Biochemist: The site on this VOC domain-containing protein mixes charged side chains with exposed hydrophobic ones, across a helix and the adjoining strand and loops. How does a binder cover the greasy parts without stranding a charge away from water? We begin with a helical minibinder of 75 residues.

The target is: MAPVARVRSVVLDCPEPLELARFYAQIAGGTPEEEDPDWVVLQIPGGPRLAFQRVTGLTPSEWPRSDRNAQQFHLDFDAGPTWEELDAAHEKVLALGARPLDLEDREKKDFQVYADPAGHPFCLCRIEHP

The starting binder is: GEELEFLRNLSRNLPKWMAESADSLKELRYYYEIAERVYERRVAPLDTSDPEQAALKARFSRVRDELKAEVERLQ

Predicted structure:
Amino acid sequence: MAPVARVRSVVLDCPEPLELARFYAQIAGGTPEEEDPDWVVLQIPGGPRLAFQRVTGLTPSEWPRSDRNAQQFHLDFDAGPTWEELDAAHEKVLALGARPLDLEDREKKDFQVYADPAGHPFCLCRIEHP
Amino acid sequence: GEELEFLRNLSRNLPKWMAESADSLKELRYYYEIAERVYERRVAPLDTSDPEQAALKARFSRVRDELKAEVERLQ
């Protein structure tokens, strides 16, 4: 069965589109393209097209709550196959303004959870066999 | 350089995160543990004869101490 359409973008609501686009460009590459002050696009090299839509009065996700302001989607980033590599990425995303949400249970998990500057959850993942 | 820029950014973000997470012992513990680890590895060795590094060390130390106090308050 042929698909009905193709994926165009994943859209992130945020108070400051260009600033959030720059945040993700520093993590995953690409060059933000401001189509207007309320709409910025970032084509991640080899990855998805992200779009950043200005929203005033945004209420951030309250991950891991599921009963209000629940996360709907989040991005996973491969940070390398080792904890050493993930820890280096961890320090870099903190410097870029990511806030740690869940760093527990390394013995059971292969990821750590952060909020981006707009409050969207994302993960850094230790992927041994990508 | 890049080391000092990292520390400046973190010293600005930690108080912001502390305010946003004021009633979450779990999150405040994360911030305190991060602050302690960064202090030991990167802040404690700063050259206090350099005024910029001395000021950064003092500011980071205040933030770490405030995080400790907030964690103790909620325990």

Structural biologist: Every structure and every change in binding here is a computed prediction, with no laboratory measurement behind it. Each step mutates the template, meaning the best design so far, and is compared with it.

Biochemist: The first mutation is F6L, in binder helix 1. Is binding up, down or flat?

Structural biologist: F6 has no assignable partners, since the starting design has no reliable placement on the target. Predicted binding is far up, and this becomes the template. L6 rests against target K92 and A95. Leucine probably fits that helical surface better than a rigid ring does.

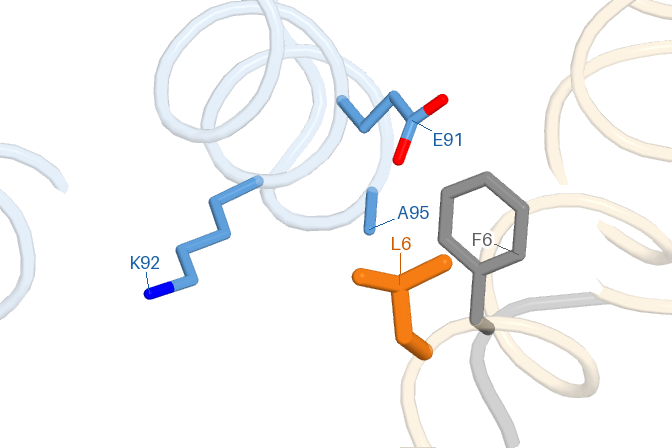
F6L beside target E91, K92 and A95, with the old side chain gray, the new one orange and target residues blue. Here and below, any dashes link polar atoms that lie close in one sampled model; the text goes by what most predictions agree on, which may be fewer bonds.

Biochemist: How should L10F with Y30R rank against the template?

Structural biologist: L10 touches target L94 and A95. Y30, in helix 2, lies against target P100, D102, L103 and E104, hydrogen-bonding to E104 and the L103 backbone. The prediction puts the pair far below. F10 adds target E91, while R30 keeps only P100 and L103, without the hydrogen bonds. Either mutation could be responsible.

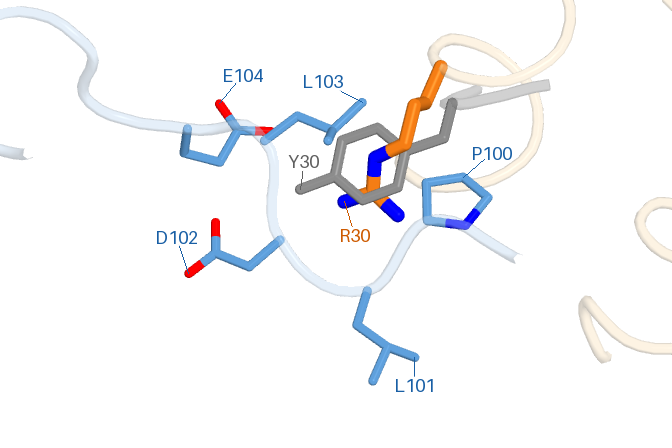
Y30R with target P100 through E104.

Biochemist: If R37Y were the only difference, would binding remain the same?

Structural biologist: R37, in helix 2, forms a salt bridge with target D87. No, binding is predicted to fall sharply. The binder loses its defined position, perhaps because a neutral ring suits this polar neighborhood poorly.

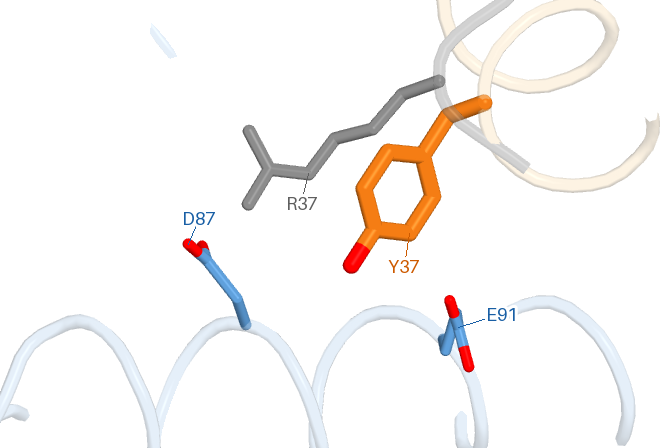
R37Y with target D87 and E91.

Biochemist: Would Y30F with R41Y compromise the binder's hold?

Structural biologist: Y30 hydrogen-bonds to target L103 and E104, and R41, further along helix 2, pairs with target E91. Yes, the expected hold is much weaker, and no trustworthy complex emerges. A hydroxyl and a positive charge disappear together, so their costs cannot be separated.

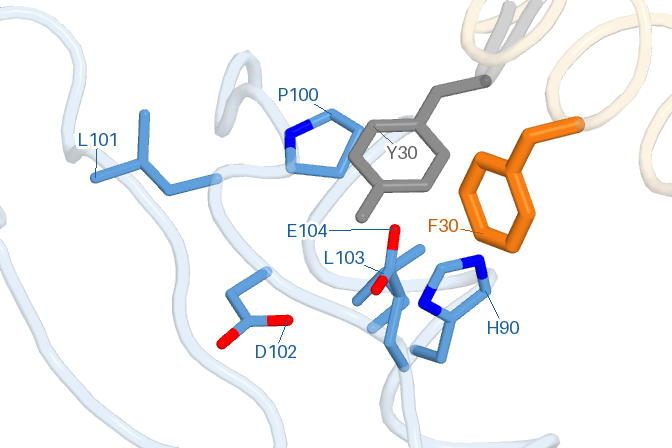
Y30F with target H90 and P100 through E104.

Biochemist: Does R8L with R12E compromise recognition?

Structural biologist: Neither of these helix 1 arginines touches the target consistently. Yes, predicted recognition suffers. The replacements make no steady contact either, so contacts don't explain it. A more negative binder might be less welcome near the site's acidic residues.

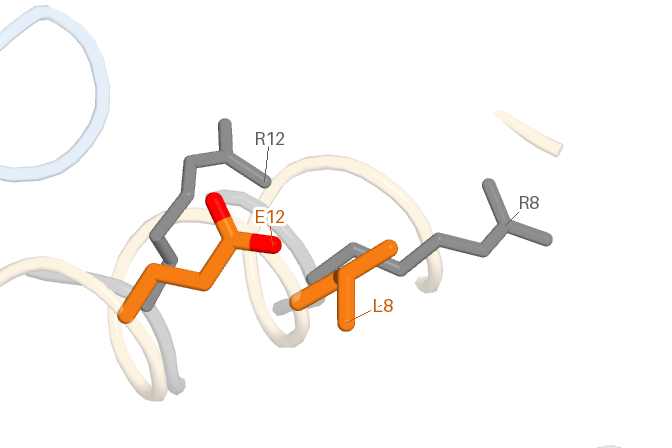
R8L and R12E, with no target residue near enough to draw.

Biochemist: What is your best estimate for I34W: does it strengthen, weaken or preserve binding?

Structural biologist: I34, in helix 2, sits against target H90 and L94. It weakens binding greatly, by this prediction. The binder has no settled placement, which suggests that an indole is too bulky here.

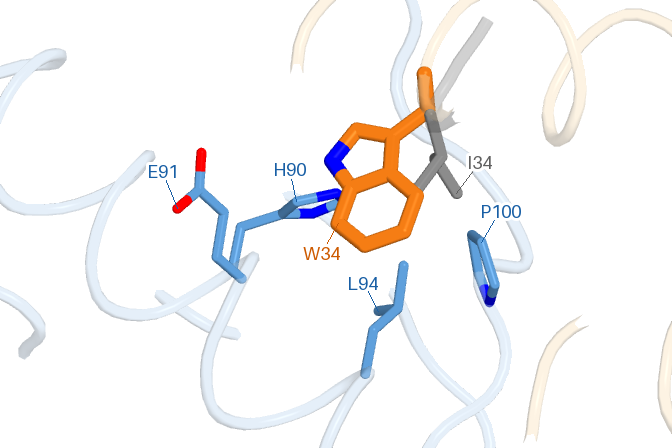
I34W with target H90, E91, L94 and P100.

Biochemist: Up, down or flat after L6Y with R37K?

Structural biologist: L6 touches target K92 and A95, and R37 pairs with target D87. Computed binding is down. Y6 trades K92 for target E91, while K37 loses the salt bridge and only grazes E91. Binder K26 gains a bridge to target D102, but binder L10 and V38 lose their packing. The interface seems to shift unfavorably.

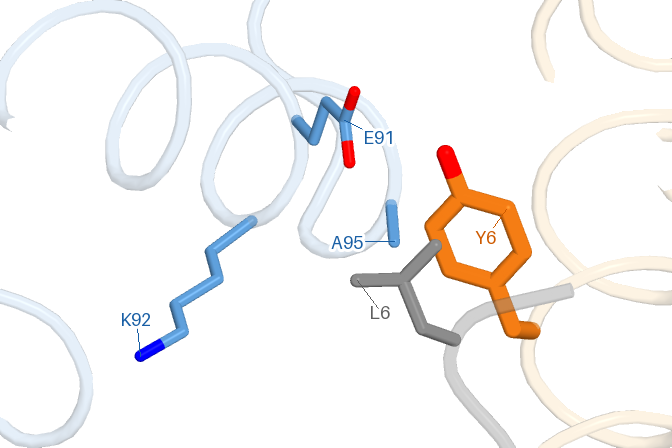
L6Y with target E91, K92 and A95.

Biochemist: Where does L10V with W17D rank?

Structural biologist: L10 meets target L94 and A95, while W17, also in helix 1, covers target L94, A98 and R99. It ranks far below the template in predicted binding, with no dependable arrangement. Putting a carboxylate where a large ring covers hydrophobic surface is plausibly costly, though valine may contribute.

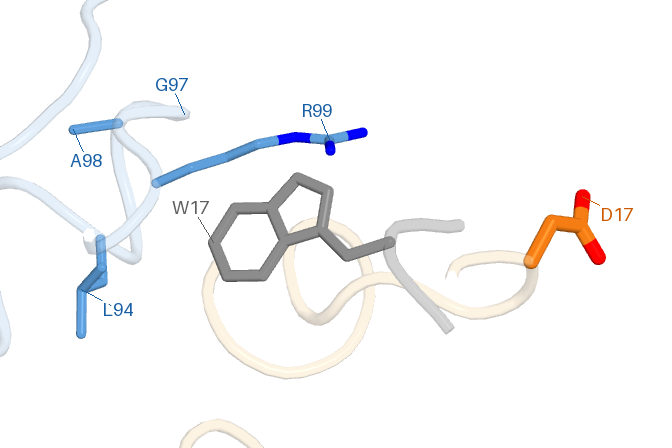
W17D, with the variant laid onto the template's pose, beside target L94, G97, A98 and R99.

Biochemist: With only N13Q and R42F changed, would binding stay the same?

Structural biologist: N13, in helix 1, hydrogen-bonds to the target backbone at L94 and A95. R42, in helix 2, pairs with target E91. No, modelled binding drops steeply, and the docking becomes uncertain. Backbone hydrogen bonds demand precise reach, so glutamine may be too long, but the lost salt bridge confounds that reading.

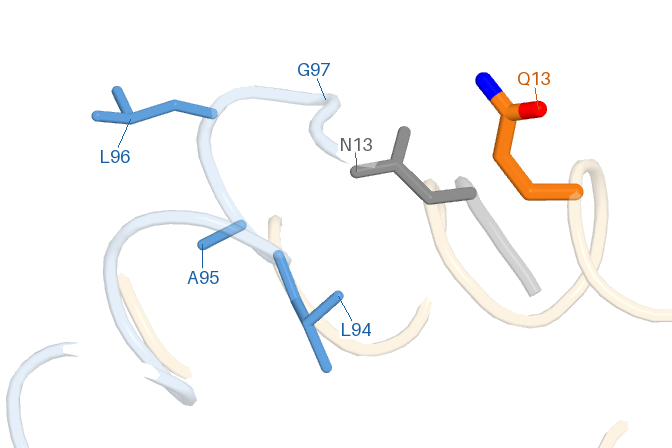
N13Q with target L94, A95, L96 and G97.

Biochemist: Is W17T with E20D likely to loosen the hold?

Structural biologist: W17 lies over target L94, A98 and R99, while E20, a turn along, has no steady partner. Yes, the predicted hold loosens greatly. T17 reaches only target G97, D20 brushes R99, and binder N13 loses its hydrogen bond to target L94. Threonine probably cannot replace the ring's broad coverage, although its effect isn't isolated.

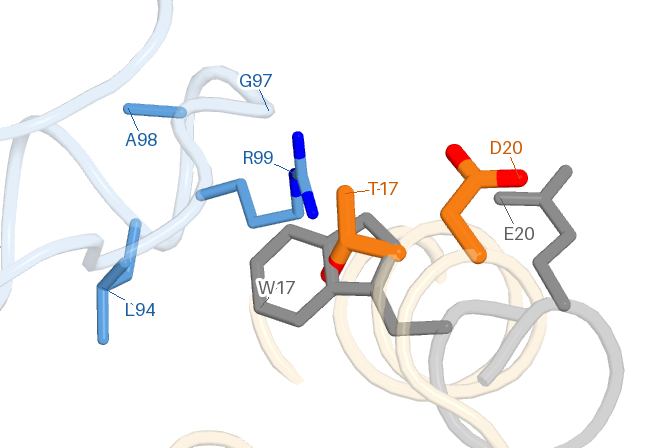
W17T and E20D with target L94, G97, A98 and R99.

Biochemist: Does L10F on its own compromise recognition?

Structural biologist: The leucine contacts target L94 and A95. Yes, severely, in the prediction, and the binder finds no convincing seat. Position 10 seems short of room for a ring. This mutation could therefore account for the earlier loss alongside Y30R, leaving that arginine's effect unknown.

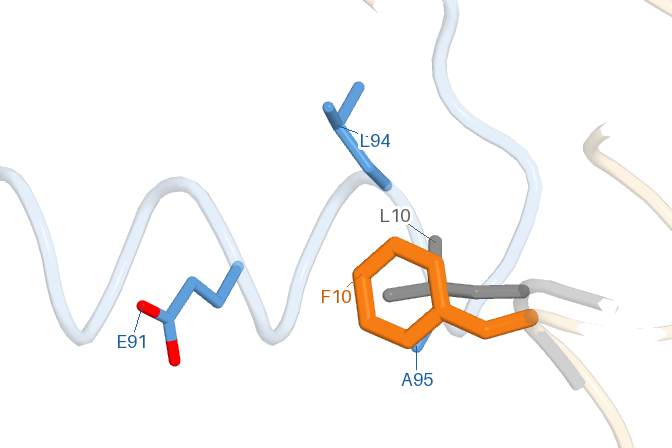
L10F with target E91, L94 and A95.

Biochemist: Would you estimate that I34Q strengthens, weakens or preserves binding?

Structural biologist: I34 leans on target H90 and L94. Binding weakens, by the computed estimate. Q34 keeps both contacts and adds a hydrogen bond to H90, but binder Y30 loses its packing and hydrogen bond with target L103. The new bond may not repay that disturbance and the cost of taking an amide out of water.

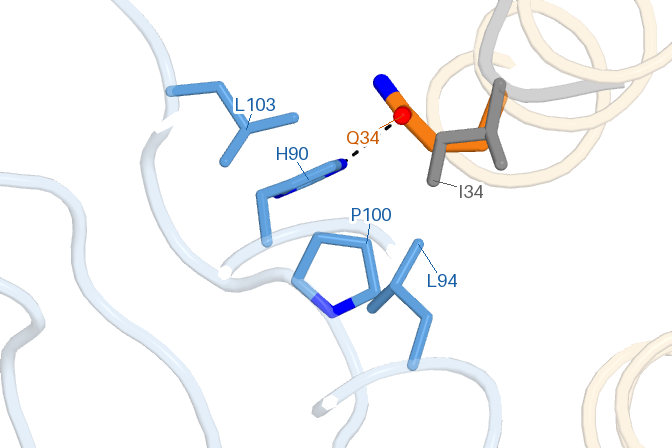
I34Q with target H90, L94, P100 and L103.

Biochemist: After E20Y with Y31T, is binding up, down or flat?

Structural biologist: E20 has no consistent contact, and Y31, in helix 2, touches target P100. Predicted binding is far down, with no clear bound geometry. Aromatic rings pack well against proline, so losing Y31 may matter, but the added bulk at position 20 could too.

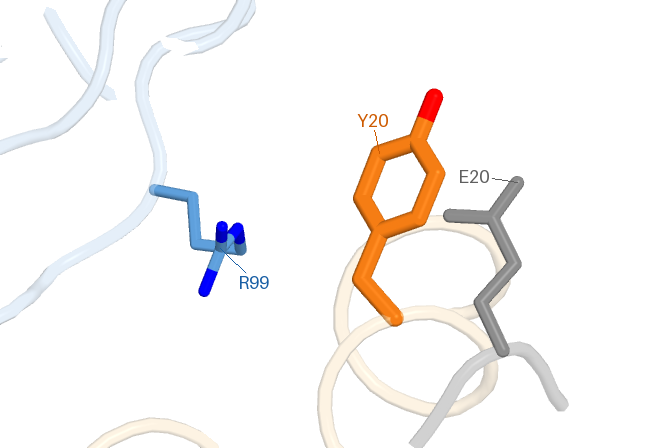
E20Y with target R99.

Biochemist: How should L6W with W17F be ranked?

Structural biologist: L6 sits on target K92 and A95, and W17 on target L94, A98 and R99. The prediction places it far below the template and cannot position the binder reliably. Too much bulk at position 6, too little coverage at 17, or both could explain it.

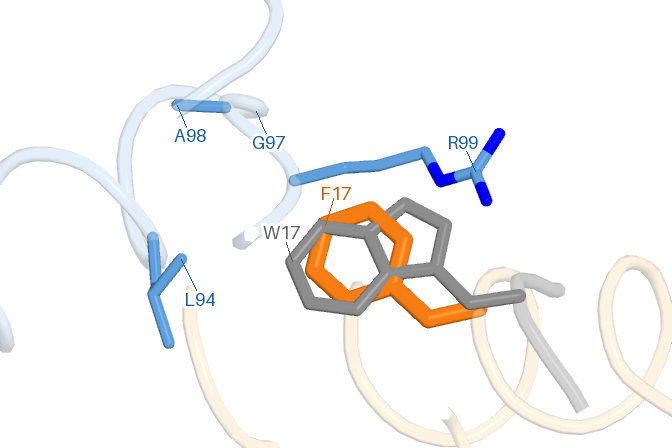
W17F with target L94, G97, A98 and R99.

Biochemist: If K26I and R41A were the only differences, would binding be unchanged?

Structural biologist: K26, in helix 2, just skims target L101, while R41 bridges to target E91. No, expected binding decreases greatly, leaving no credible complex. Both variants lacking R41 fare badly, which hints that its charge matters, though each carries another mutation.

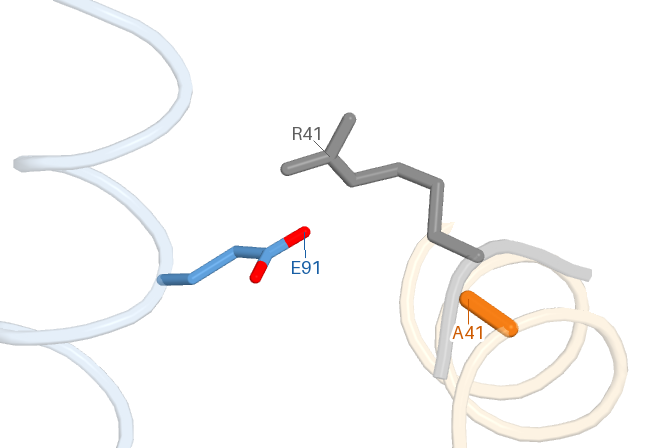
R41A with target E91.

Biochemist: Would Y30I with I34A compromise the hold?

Structural biologist: Y30 contacts target P100 and D102 through E104, and I34 meets target H90 and L94. Unlikely; the hold is predicted to tighten, and both mutations enter the template. I30 lies against target P100, L101 and L103, and A34 against P100. Binder L6, W17 and E33 gain target E91, P100 and L103, respectively.

The tyrosine's hydrogen bonds go, as do the bridge from binder R37 to target D87 and some packing by binder L10 and V38. Smaller nonpolar side chains may let helix 2 settle more snugly around the proline, but neither mutation can take the credit alone.

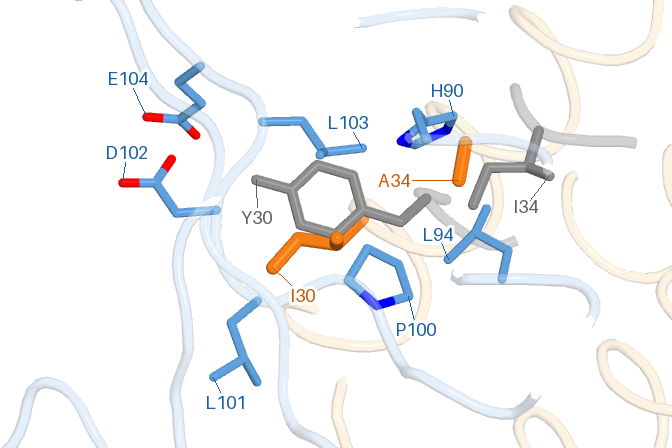
Y30I and I34A with target H90, L94 and P100 through E104.

Biochemist: Does E33K with R42L compromise recognition?

Structural biologist: E33, in helix 2, touches target L103, and R42 both packs against and pairs with target E91. No, predicted recognition is about the same, so the template stays. K33 keeps L103 and adds a salt bridge to target E104, while L42 keeps only the packing. One bridge may offset the other, or neither may matter much.

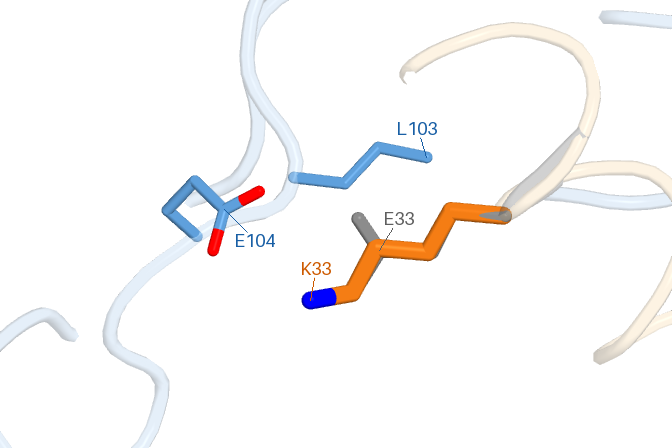
E33K with target L103 and E104.

Biochemist: And your estimate for L10A with R64K: stronger, weaker or preserved?

Structural biologist: L10 now touches only target L94, and R64, in helix 3, has no steady target contact. Stronger, by this prediction, and both mutations are kept. A10 grazes target A95, and K64 still has no partner. Binder Y31 gains packing and a hydrogen bond with target R99, and the backbone of binder A34 bonds to target H90. Binder L6 loses target E91, and binder E20 loses a bridge it has to R99 in the template. Less bulk at position 10 may ease the fit, though R64K cannot be excluded.

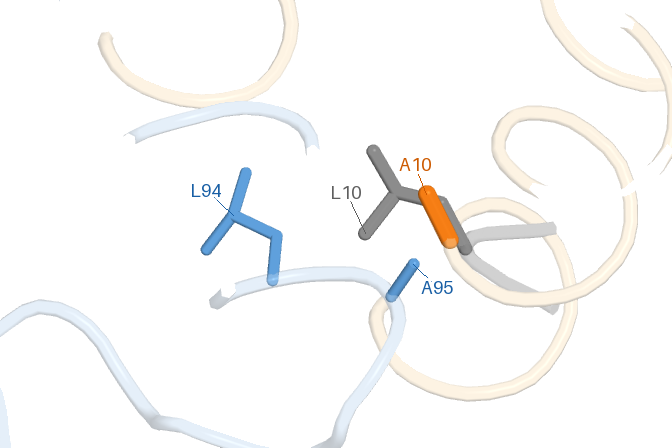
L10A with target L94 and A95.

Biochemist: Which design comes out best overall?

Structural biologist: The one carrying F6L, L10A, Y30I, I34A and R64K. It is predicted to bind far better than the start, with a confidently modelled interface.

Its sequence is: GEELELLRNASRNLPKWMAESADSLKELRIYYEAAERVYERRVAPLDTSDPEQAALKARFSRVKDELKAEVERLQ

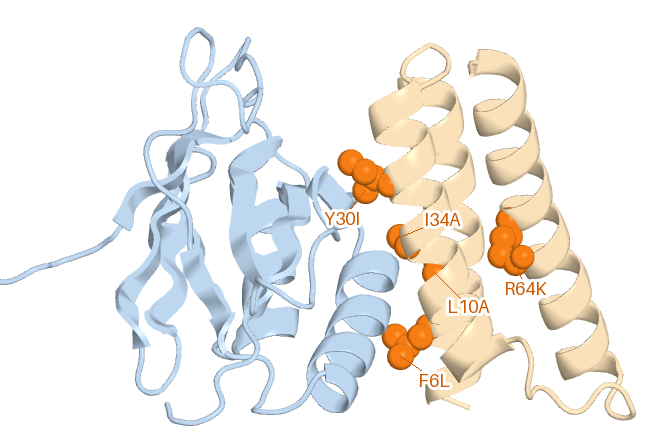
The final complex, with the target pale blue, the binder pale orange and side chains that differ from the start as orange spheres.

Biochemist: So what does this target want from a binder?

Structural biologist: On helix 1, the predictions favor leucine at position 6 against target K92 and A95, asparagine at 13 bonding to the target backbone at L94 and A95, and tryptophan at 17 spanning target L94 and G97 through P100. On helix 2, they favor I30, Y31 and A34 around target P100. Arginines serve the polar edge: binder R37 bonds to target Q112 and the L103 backbone, despite the like charge of target R106 nearby, and binder R41 pairs with target E84 and E91. Binder R42 also pairs with E91 but looks more replaceable.

Small side chains are favored at binder positions 10 and 34, though that, like several of these preferences, rests on paired mutations. The clearest things to avoid are aromatic rings at 6, 10, 34 and 37, and glutamine at 34. Less certainly, the predictions discourage shrinking W17, replacing R41 or stripping positive charge from helix 1.